Client: How does a small helical binder cover a site that is mostly greasy helix surface, yet has polar and charged side chains set in and around it? The target is an HTH domain protein from Streptococcus.

Target sequence: MVLDKASCDLLQYLMDQETSKTIMTISKDLAQSRRKIYYHIDKINDALDDENLHIISLPRIGIHLTEEQREACRQLLDEVDSYDYIMSANERMQLMLLLIGISKERITLEKLMELTEVSRNTVLNDLNSIRYQLTLEQYQVTLQVSKSRGYYLNAHPLNKIQYLQSLLYHVFMEENPAFVAILEEKIKERLEDEMLLSDEVNQFLKNKFH

Starting binder sequence: MSEEQMEELEEFARSMIIYFYMEFQALRKRRASSGGNPEDSDEDIDRLFMRFSREFDRYARRFEEEQR

Co-folded model of the target and the binder:
């Protein structure tokens, strides 16, 4: 995408400020030279479409973002974050657990590597962390692997519902927009037909249990 | 419980989780397009979770009664 990590870090820093900040203060806070700060401002302004929204530094006042600038920058961060976002280990584990829990297909280590875009060893470490976390929780869910099934959640189906419902609640309450967008993209890519099953579950609940 | 009944319960569980997921995503998207109050968004997530918990409890009780 257009913005590098350092430019995104500066943009996020500016978005977090409630008051104006001078270039000197920003330079101190970010441990970057003033020349580098100006460079990153230029890169951010290149990414903004409307020149009237460009970030400027006023003498003695520094940088202050108007409400309109904040909205434009928020949208810019959301777009960059969803495209270049690097998931944390916890987010990778949540994504893997969701896919393993709902997929009809055999889930191999290679599919988990494609899903998370990290190395084999990183995925194996994530899977070990999942196994450990499951032992700490009281849903009686375990992560198993076999040649015929690949990775799967071993549990009574009602316990699996309870566990994954709790996982989903935490994902959406934590409100990381970049992660939730990536979660949707990756799940939709692999489970496109499952939307029909959602309608079937609604119909099933209405028709079978009244 | 027969193998057939267990397979049906497994499919139901999978479909329920997909349903929960899709409803949470739909709520997030409505929130994003309307620019709503963040506190209202948290309350909507809580209400959706509480609704799902009630539906799950109702289903689980009926399922246990059928196994008797």
């Amino acid at each position: 995408m257009v913005l590098d990590k350092a430019s995104c870090d500066l943009l996020q820093y500016l978005m977090d400020q409630e008051t104006s900040k001078t270039i000197m203060t920003i330079s101190k806070d970010l441990a970057q030279s003033r020349r580098k700060i100006y460079y990153h401002i230029d890169k951010i302004n290149d990414a903004l479409d409307d020149e009237n929204l460009h970030i400027i530094s006023l003498p003695r006042i520094g940088i202050h973002l108007t409400e309109e600038q904040r909205e434009a920058c928020r949208q810019l961060l959301d777009e960059v974050d969803s495209y270049d976002y690097i998931m944390s280990a916890n987010e990778r584990m949540q994504l893997m657990l969701l896919l393993i829990g709902i997929s009809k297909e055999r889930i191999t280590l290679e599919k988990l590597m494609e899903l998370t875009e990290v190395s084999r060893n990183t995925v194996l470490n994530d899977l070990n962390s999942i196994r450990y976390q499951l032992t700490l929780e009281q849903y009686q869910v375990t992560l198993q692997v076999s040649k015929s099934r690949g990775y799967y959640l071993n549990a009574h189906p009602l316990n699996k519902i309870q566990y994954l419902q709790s996982l989903l609640y935490h994902v959406f309450m934590e409100e990381n927009p970049a992660f939730v967008a990536i979660l949707e993209e990756k799940i939709k890519e692999r489970l496109e037909d499952e939307m029909l099953l959602s309608d079937e579950v609604n119909q099933f609940l209405k028709n079978k249990f009244h | 419980m027969s193998e057939e009944q267990m397979e049906e319960l497994e499919e139901f569980a999978r479909s329920m989780i997909i349903y929960f997921y899709m409803e949470f995503q739909a709520l997030r998207k409505r929130r994003a397009s309307s620019g709503g109050n963040p506190e209202d968004s948290d309350e909507d997530i809580d209400r959706l979770f509480m609704r799902f918990s009630r539906e799950f409890d109702r289903y689980a009780r009926r399922f246990e009664e059928e196994q008797r």

Consultant: It has to fit nonpolar side chains against that surface while leaving polar groups access to partners or water. Every structure and outcome here is computed, and none is measured. The starting minibinder has two helices. Its first runs across target I102, I161, L168 and F172, and its second lies along target L158, Q165 and Y169. Each trial changes the template, meaning the best design so far. Residues numbered up to 68 are the binder's, and all higher numbers I mention are the target's.

Client: What happens with L9V and M22L?

Consultant: Predicted binding is weaker. V9 still touches target P157, as leucine does, but L22 gives up methionine's contact with target M195 and only grazes L191. Both replacements have shorter reach, which may loosen the fit, though their effects can't be separated.

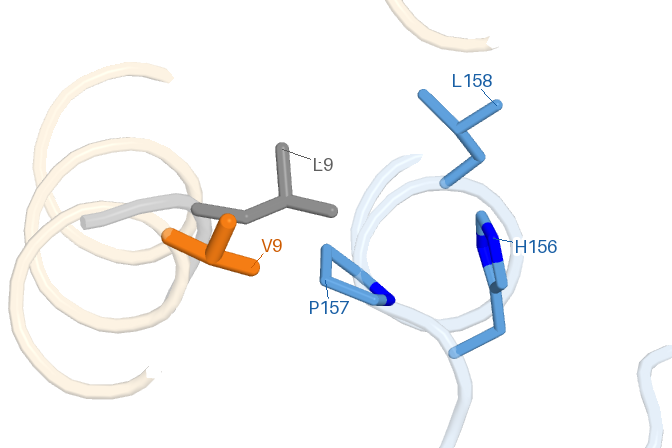
L9V is shown near target H156, P157 and L158, with the old side chain gray, the new one orange and target residues blue. Throughout, dashed lines are the polar contacts of just the one model drawn; the description keeps to bonds found in a majority of the models.

Client: And Y21F with R62D?

Consultant: Predicted affinity decreases. Without its hydroxyl, ring 21 keeps target L168, L183 and I187, leaves L98 and picks up F172 and E184. Position 62 has no lasting target contact either way. These contacts offer no clear reason for the decline.

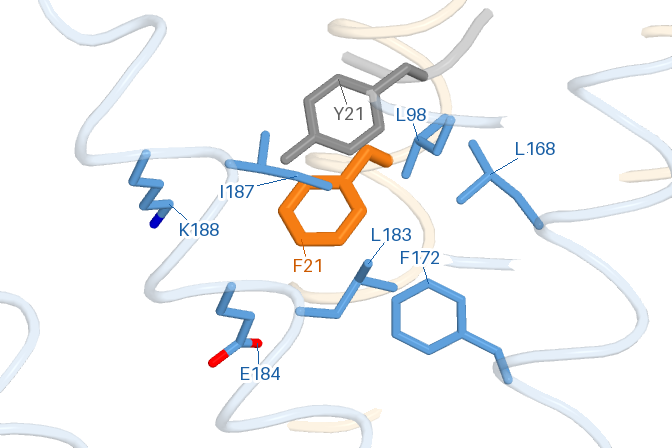
Y21F is shown among target L98, L168, F172, L183 and I187.

Client: What about R28Y and F56W?

Consultant: The pair is predicted to weaken binding. Y28 stays against target F172 and V180 but cannot keep arginine's salt bridge to E184. On the second helix, the bulkier W56 retains target L158 and I161 while losing Q162. Either the missing charge pair or the altered ring fit could be responsible.

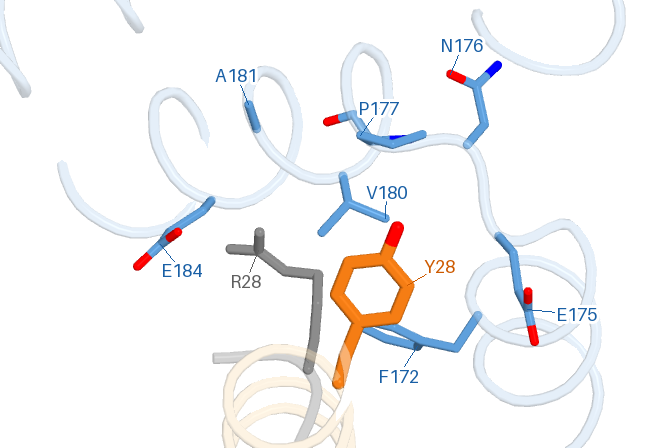
R28Y is shown beside target F172, E175, V180 and E184.

Client: How do A13M, S15P and R62V fare?

Consultant: Predicted binding is much weaker. A13 sits against target P157 and I161, whereas the longer methionine trades P157 for K160. P15 still meets target V201 and adds L197, but proline lacks the backbone NH that a helix needs. V62 stays clear of the target. I suspect crowding at 13, a distorted first helix, or both.

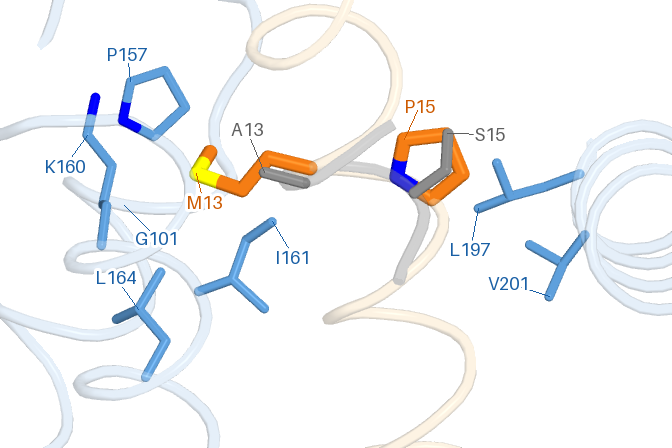
A13M and S15P are shown with target P157, K160, I161, L197 and V201.

Client: What do E11G and F24G do?

Consultant: They are predicted to weaken binding sharply. G11 loses the salt bridge to target K104. F24 covers target L168, Y169 and F172, and glycine there barely reaches F172. That probably leaves a nonpolar patch unfilled, and glycine also tends to destabilize helices.

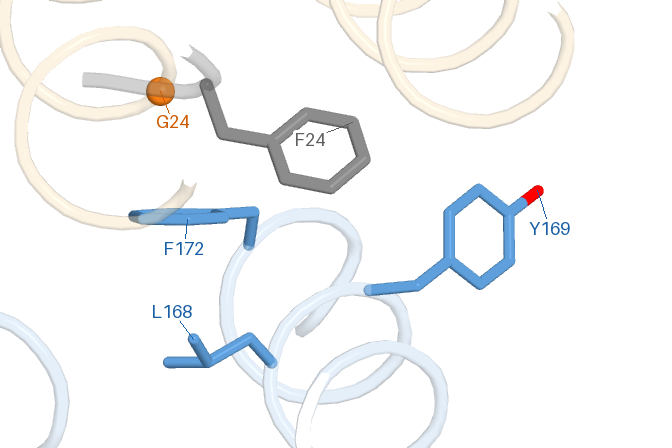
F24G is shown against target L168, Y169 and F172.

Client: What comes of L9K, F20S and R62D?

Consultant: Predicted affinity increases, and this becomes the template. K9 keeps the contact with target P157, plausibly through its hydrocarbon stem. Where F20 leans on target Q165, serine makes a hydrogen bond, which suits that polar amide. D62 remains out of contact, while binder E55 gains a salt bridge to target K208. The hydrogen bond is an attractive explanation, but no single change can take the credit.

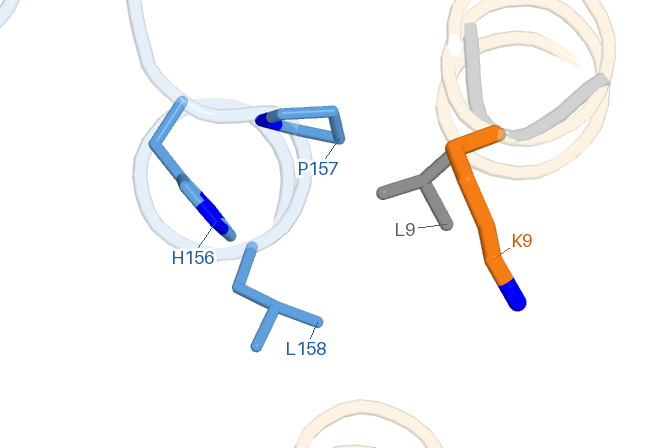
L9K is shown next to target H156, P157 and L158.

Client: And P38L, F49I and Y59R on that template?

Consultant: Predicted affinity decreases steeply. Position 38 makes no steady contact before or after. F49 spans target Q165, S166 and Y169, but isoleucine keeps only Y169. R59 loses tyrosine's contact with target F204 and just brushes K208, another positive side chain. Removing these rings likely costs the second helix much of its grip.

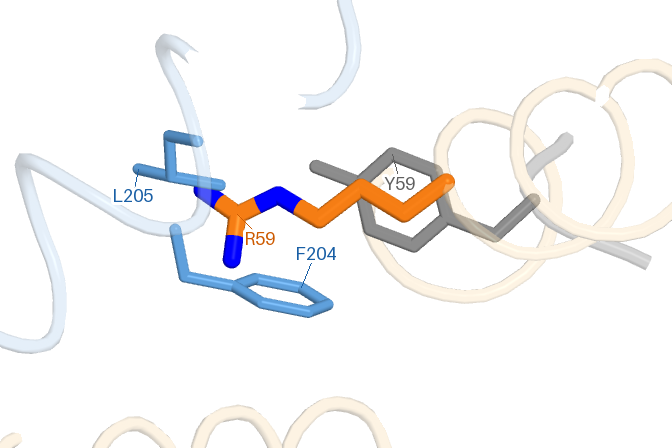
Y59R is shown near target F204 and L205.

Client: What about S15W with D42K?

Consultant: Together they are predicted to strengthen binding, so both join the template. S15 touches only target V201, while tryptophan spreads across M195, V201 and F204. Position 42 keeps its contact with target M173, and lysine removes a negative charge from beside the acidic E175. Broader nonpolar cover and less repulsion are both plausible contributors.

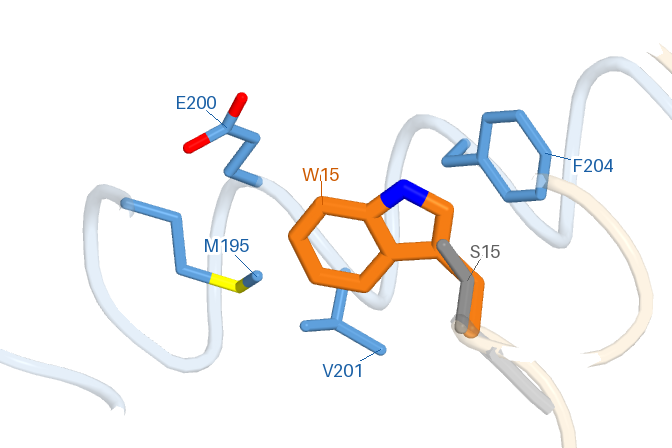
S15W is shown with target M195, V201 and F204, with the old binder laid onto the new pose.

Client: How does Y21F do when paired with F56H?

Consultant: Predicted binding is about the same, so the template stays. F21 again keeps target L168, L183 and I187 and adds F172 and E184. H56 preserves contact with target L158 and Q162 and hydrogen-bonds to the latter, while binder R28 loses its salt bridge to E184. The hydroxyl at 21 seems dispensable here, unless the two changes offset each other.

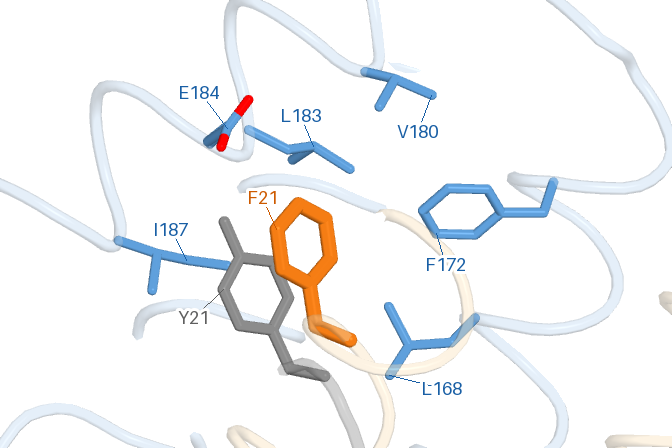
Y21F is shown among target L168, F172, L183, E184 and I187.

Client: And K29Q, S41Y and E55Q?

Consultant: Predicted affinity hardly moves. Q29 replaces a salt bridge to target E184 with a hydrogen bond. Y41 gives up serine's hydrogen bond to target E175, but rests against E175 and F172 and bonds to the F172 backbone. Position 55 grazes target F209 either way. These look like roughly even exchanges.

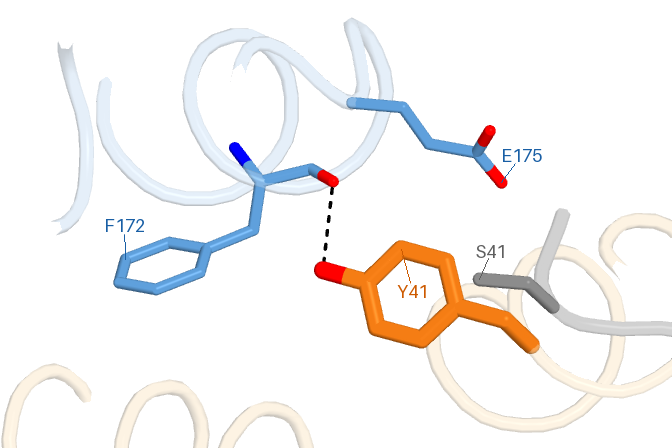
S41Y is shown beside target F172 and E175.

Client: What follows from E10K, D46N and E55Q?

Consultant: Predicted binding is essentially unchanged. K10 forfeits the salt bridge to target K160 and barely meets P157. N46 keeps aspartate's hydrogen bond to target Y169, and Q55 settles against F209. That suggests the K160 pairing is expendable in this combination, and that a neutral partner can serve Y169.

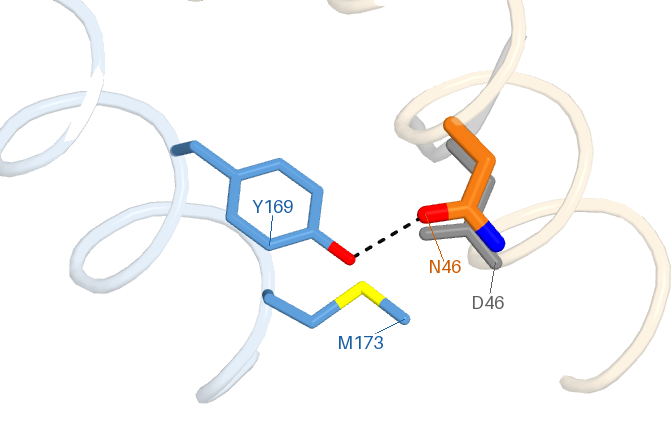
D46N is shown with target Y169 and M173.

Client: What about F24D, R28N and K29S?

Consultant: Predicted binding is far weaker, and the variant has no reliable pose, so I can't describe new contacts. In the template, F24 covers target L168, Y169 and F172, while R28 and K29 both pair with E184. Putting a carboxylate on that nonpolar patch while removing both positive charges is probably costly. The result echoes the trial containing F24G, though neither isolates position 24.

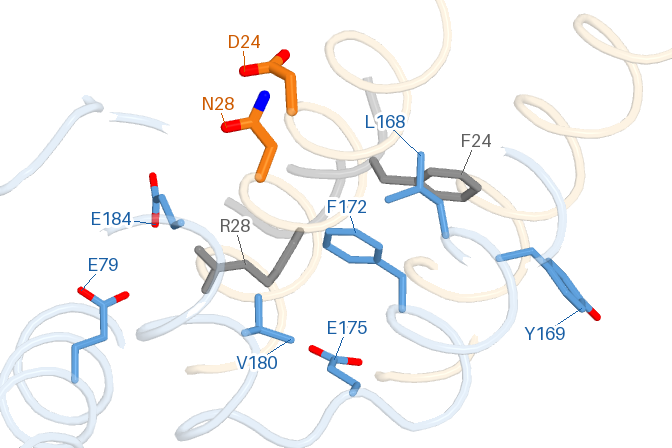
F24D and R28N are shown near target L168, Y169, F172 and E184, with the variant laid onto the earlier design's pose.

Client: How about E11Y, I17Y and Y19L?

Consultant: These are predicted to weaken binding greatly, and the variant's placement is too uncertain to read. In the template, E11 only skims target K104, Y19 rests on L205, and I17 is enclosed by I102, K160, I161 and L164. Tyrosine may be too large for that enclosure, but the other changes could matter too.

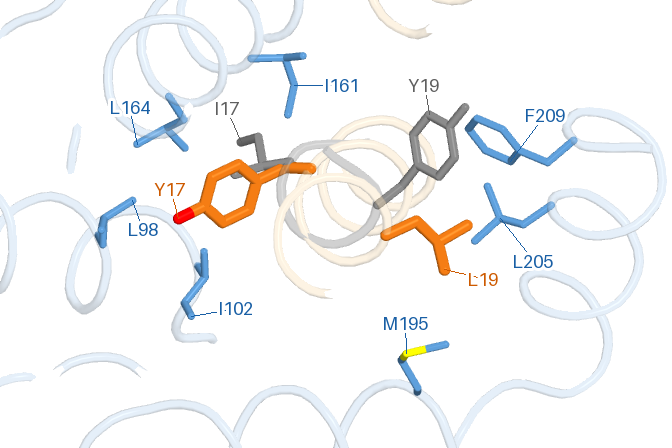
I17Y and Y19L are shown with target I102, I161, L164 and L205.

Client: What do W15L and F49Y give?

Consultant: Predicted affinity stays about level. L15 loses tryptophan's contacts with target M195, V201 and F204 and barely reaches L197. Y49 keeps phenylalanine's hold on target Q165, S166 and Y169. So tryptophan may matter less than its broad footprint suggests. D42K could account for the earlier gain, or Y49 could be compensating here.

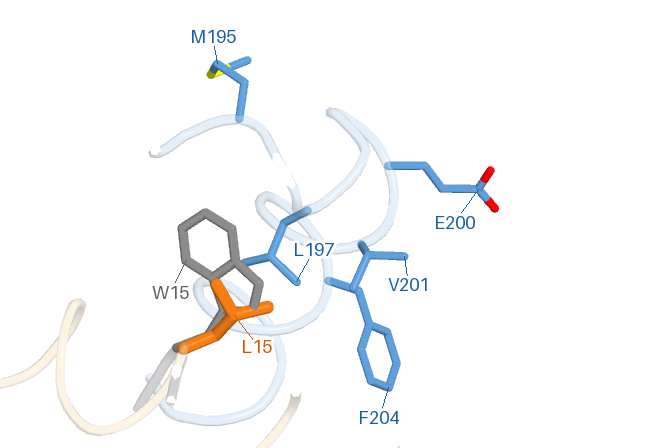
W15L is shown near target M195, L197, V201 and F204.

Client: And A13L with A32L?

Consultant: Predicted affinity decreases markedly. Position 32 has no steady target contact in either form. L13 keeps target P157 and I161 and adds L158, but its binder neighbours F12 and M16 both lose I161. As with methionine, extra bulk at 13 may wedge the helix away from the target, so a new contact need not mean a better fit.

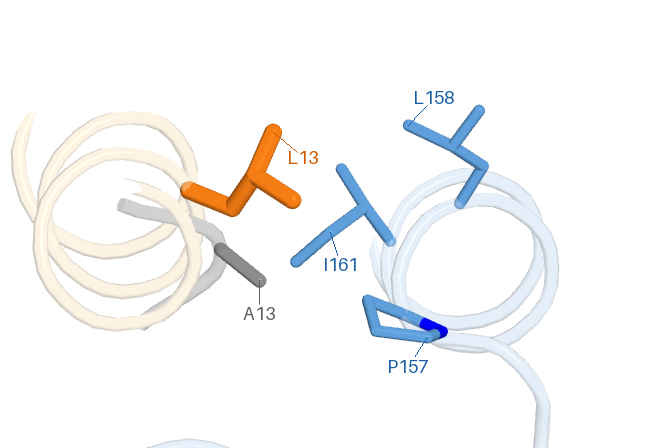
A13L is shown against target P157, L158 and I161.

Client: What happens with Y59H and F63L?

Consultant: Predicted binding is weaker. Y59 touches target L158, I161 and F209, whereas histidine keeps only F209. F63 covers target P157 and L158, and leucine keeps only L158. The smaller side chains apparently leave this nonpolar end of the site less well covered, consistent with the trial containing Y59R.

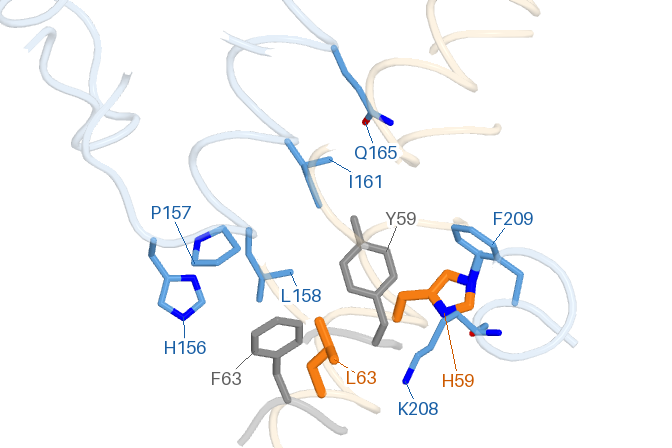
Y59H and F63L are shown with target P157, L158, I161 and F209.

Client: What about E8Y and G35Y?

Consultant: This combination is predicted to weaken binding. Y8 exchanges a salt bridge to target K208 for contact with F204. G35, in the loop between the binder's helices, has no steady target contact, and tyrosine there only grazes target R74. The lost charge pair may matter, as may the loss of glycine's flexibility in the turn.

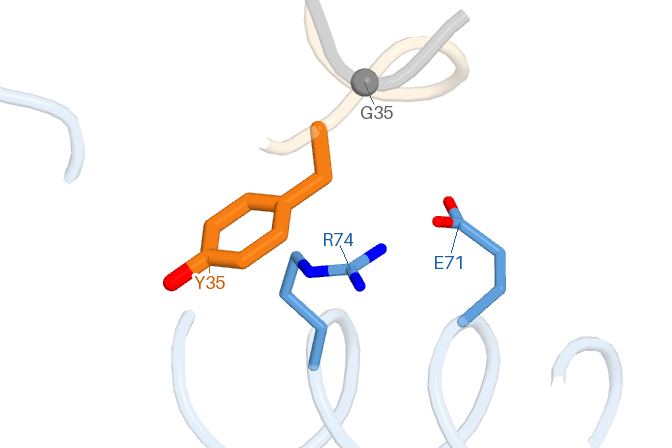
G35Y is shown near target E71 and R74.

Client: And Q25V with A32I?

Consultant: Predicted binding shows no real change. V25 keeps glutamine's contact with target F172 and also touches E184, while I32 stays off the target. Tolerance of a larger residue at 32 points toward position 13 as the source of the loss with A13L and A32L, although isoleucine and leucine do differ.

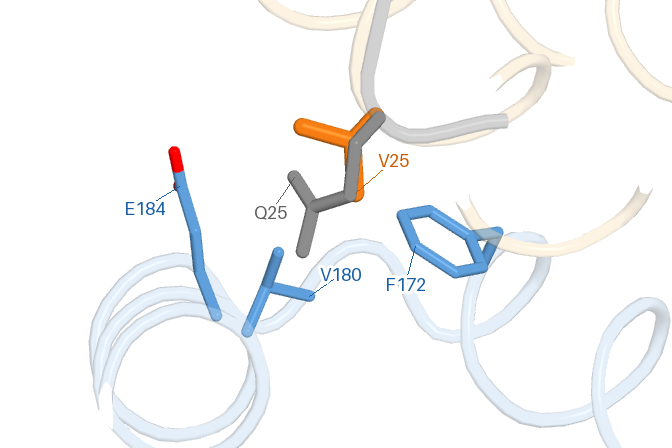
Q25V is shown beside target F172, V180 and E184.

Client: Which design comes out best overall?

Consultant: The template carrying L9K, S15W, F20S, D42K and R62D. Its predicted binding is stronger than the starting design's, and its interface is modelled with confidence.

Final binder sequence: MSEEQMEEKEEFARWMIIYSYMEFQALRKRRASSGGNPEDSKEDIDRLFMRFSREFDRYARDFEEEQR

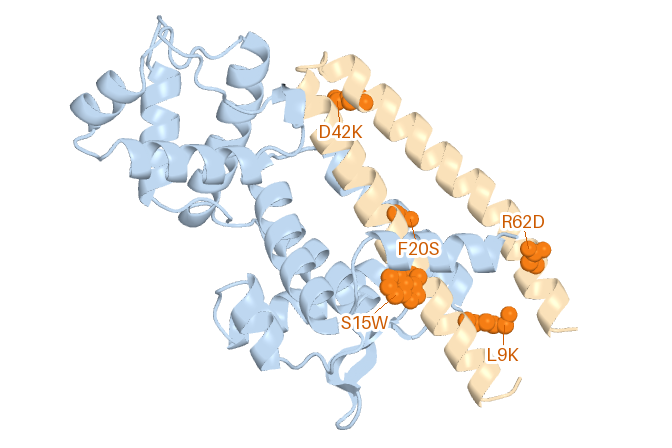
The whole final complex is shown with the target pale blue, the binder pale orange and the side chains that differ from the start as orange spheres.

Client: So what does this target want from a binder?

Consultant: The predictions favor a closely fitted nonpolar core, with the caution that every trial combines changes. On the binder's first helix, that means a small residue at 13 against target P157 and I161, a compact aliphatic one at 17 between I102 and L164, and aromatic rings at 21 and 24 over L168 and its neighbours. On the second, they favor rings at 49 against target Y169 and at 59 and 63 around L158. Position 15 accepts tryptophan or, alongside F49Y, leucine.

For the polar parts, the favored design offers serine at 20 to target Q165, a hydrogen-bonding partner at 46 to Y169, arginine at 28 to E184 and glutamate at 8 to K208. It also has lysine in place of an acid at 42, near target E175. The predictions argue against bulk at 13 or 17, proline at 15, glycine or aspartate at 24, and giving up the large rings at 49, 59 and 63.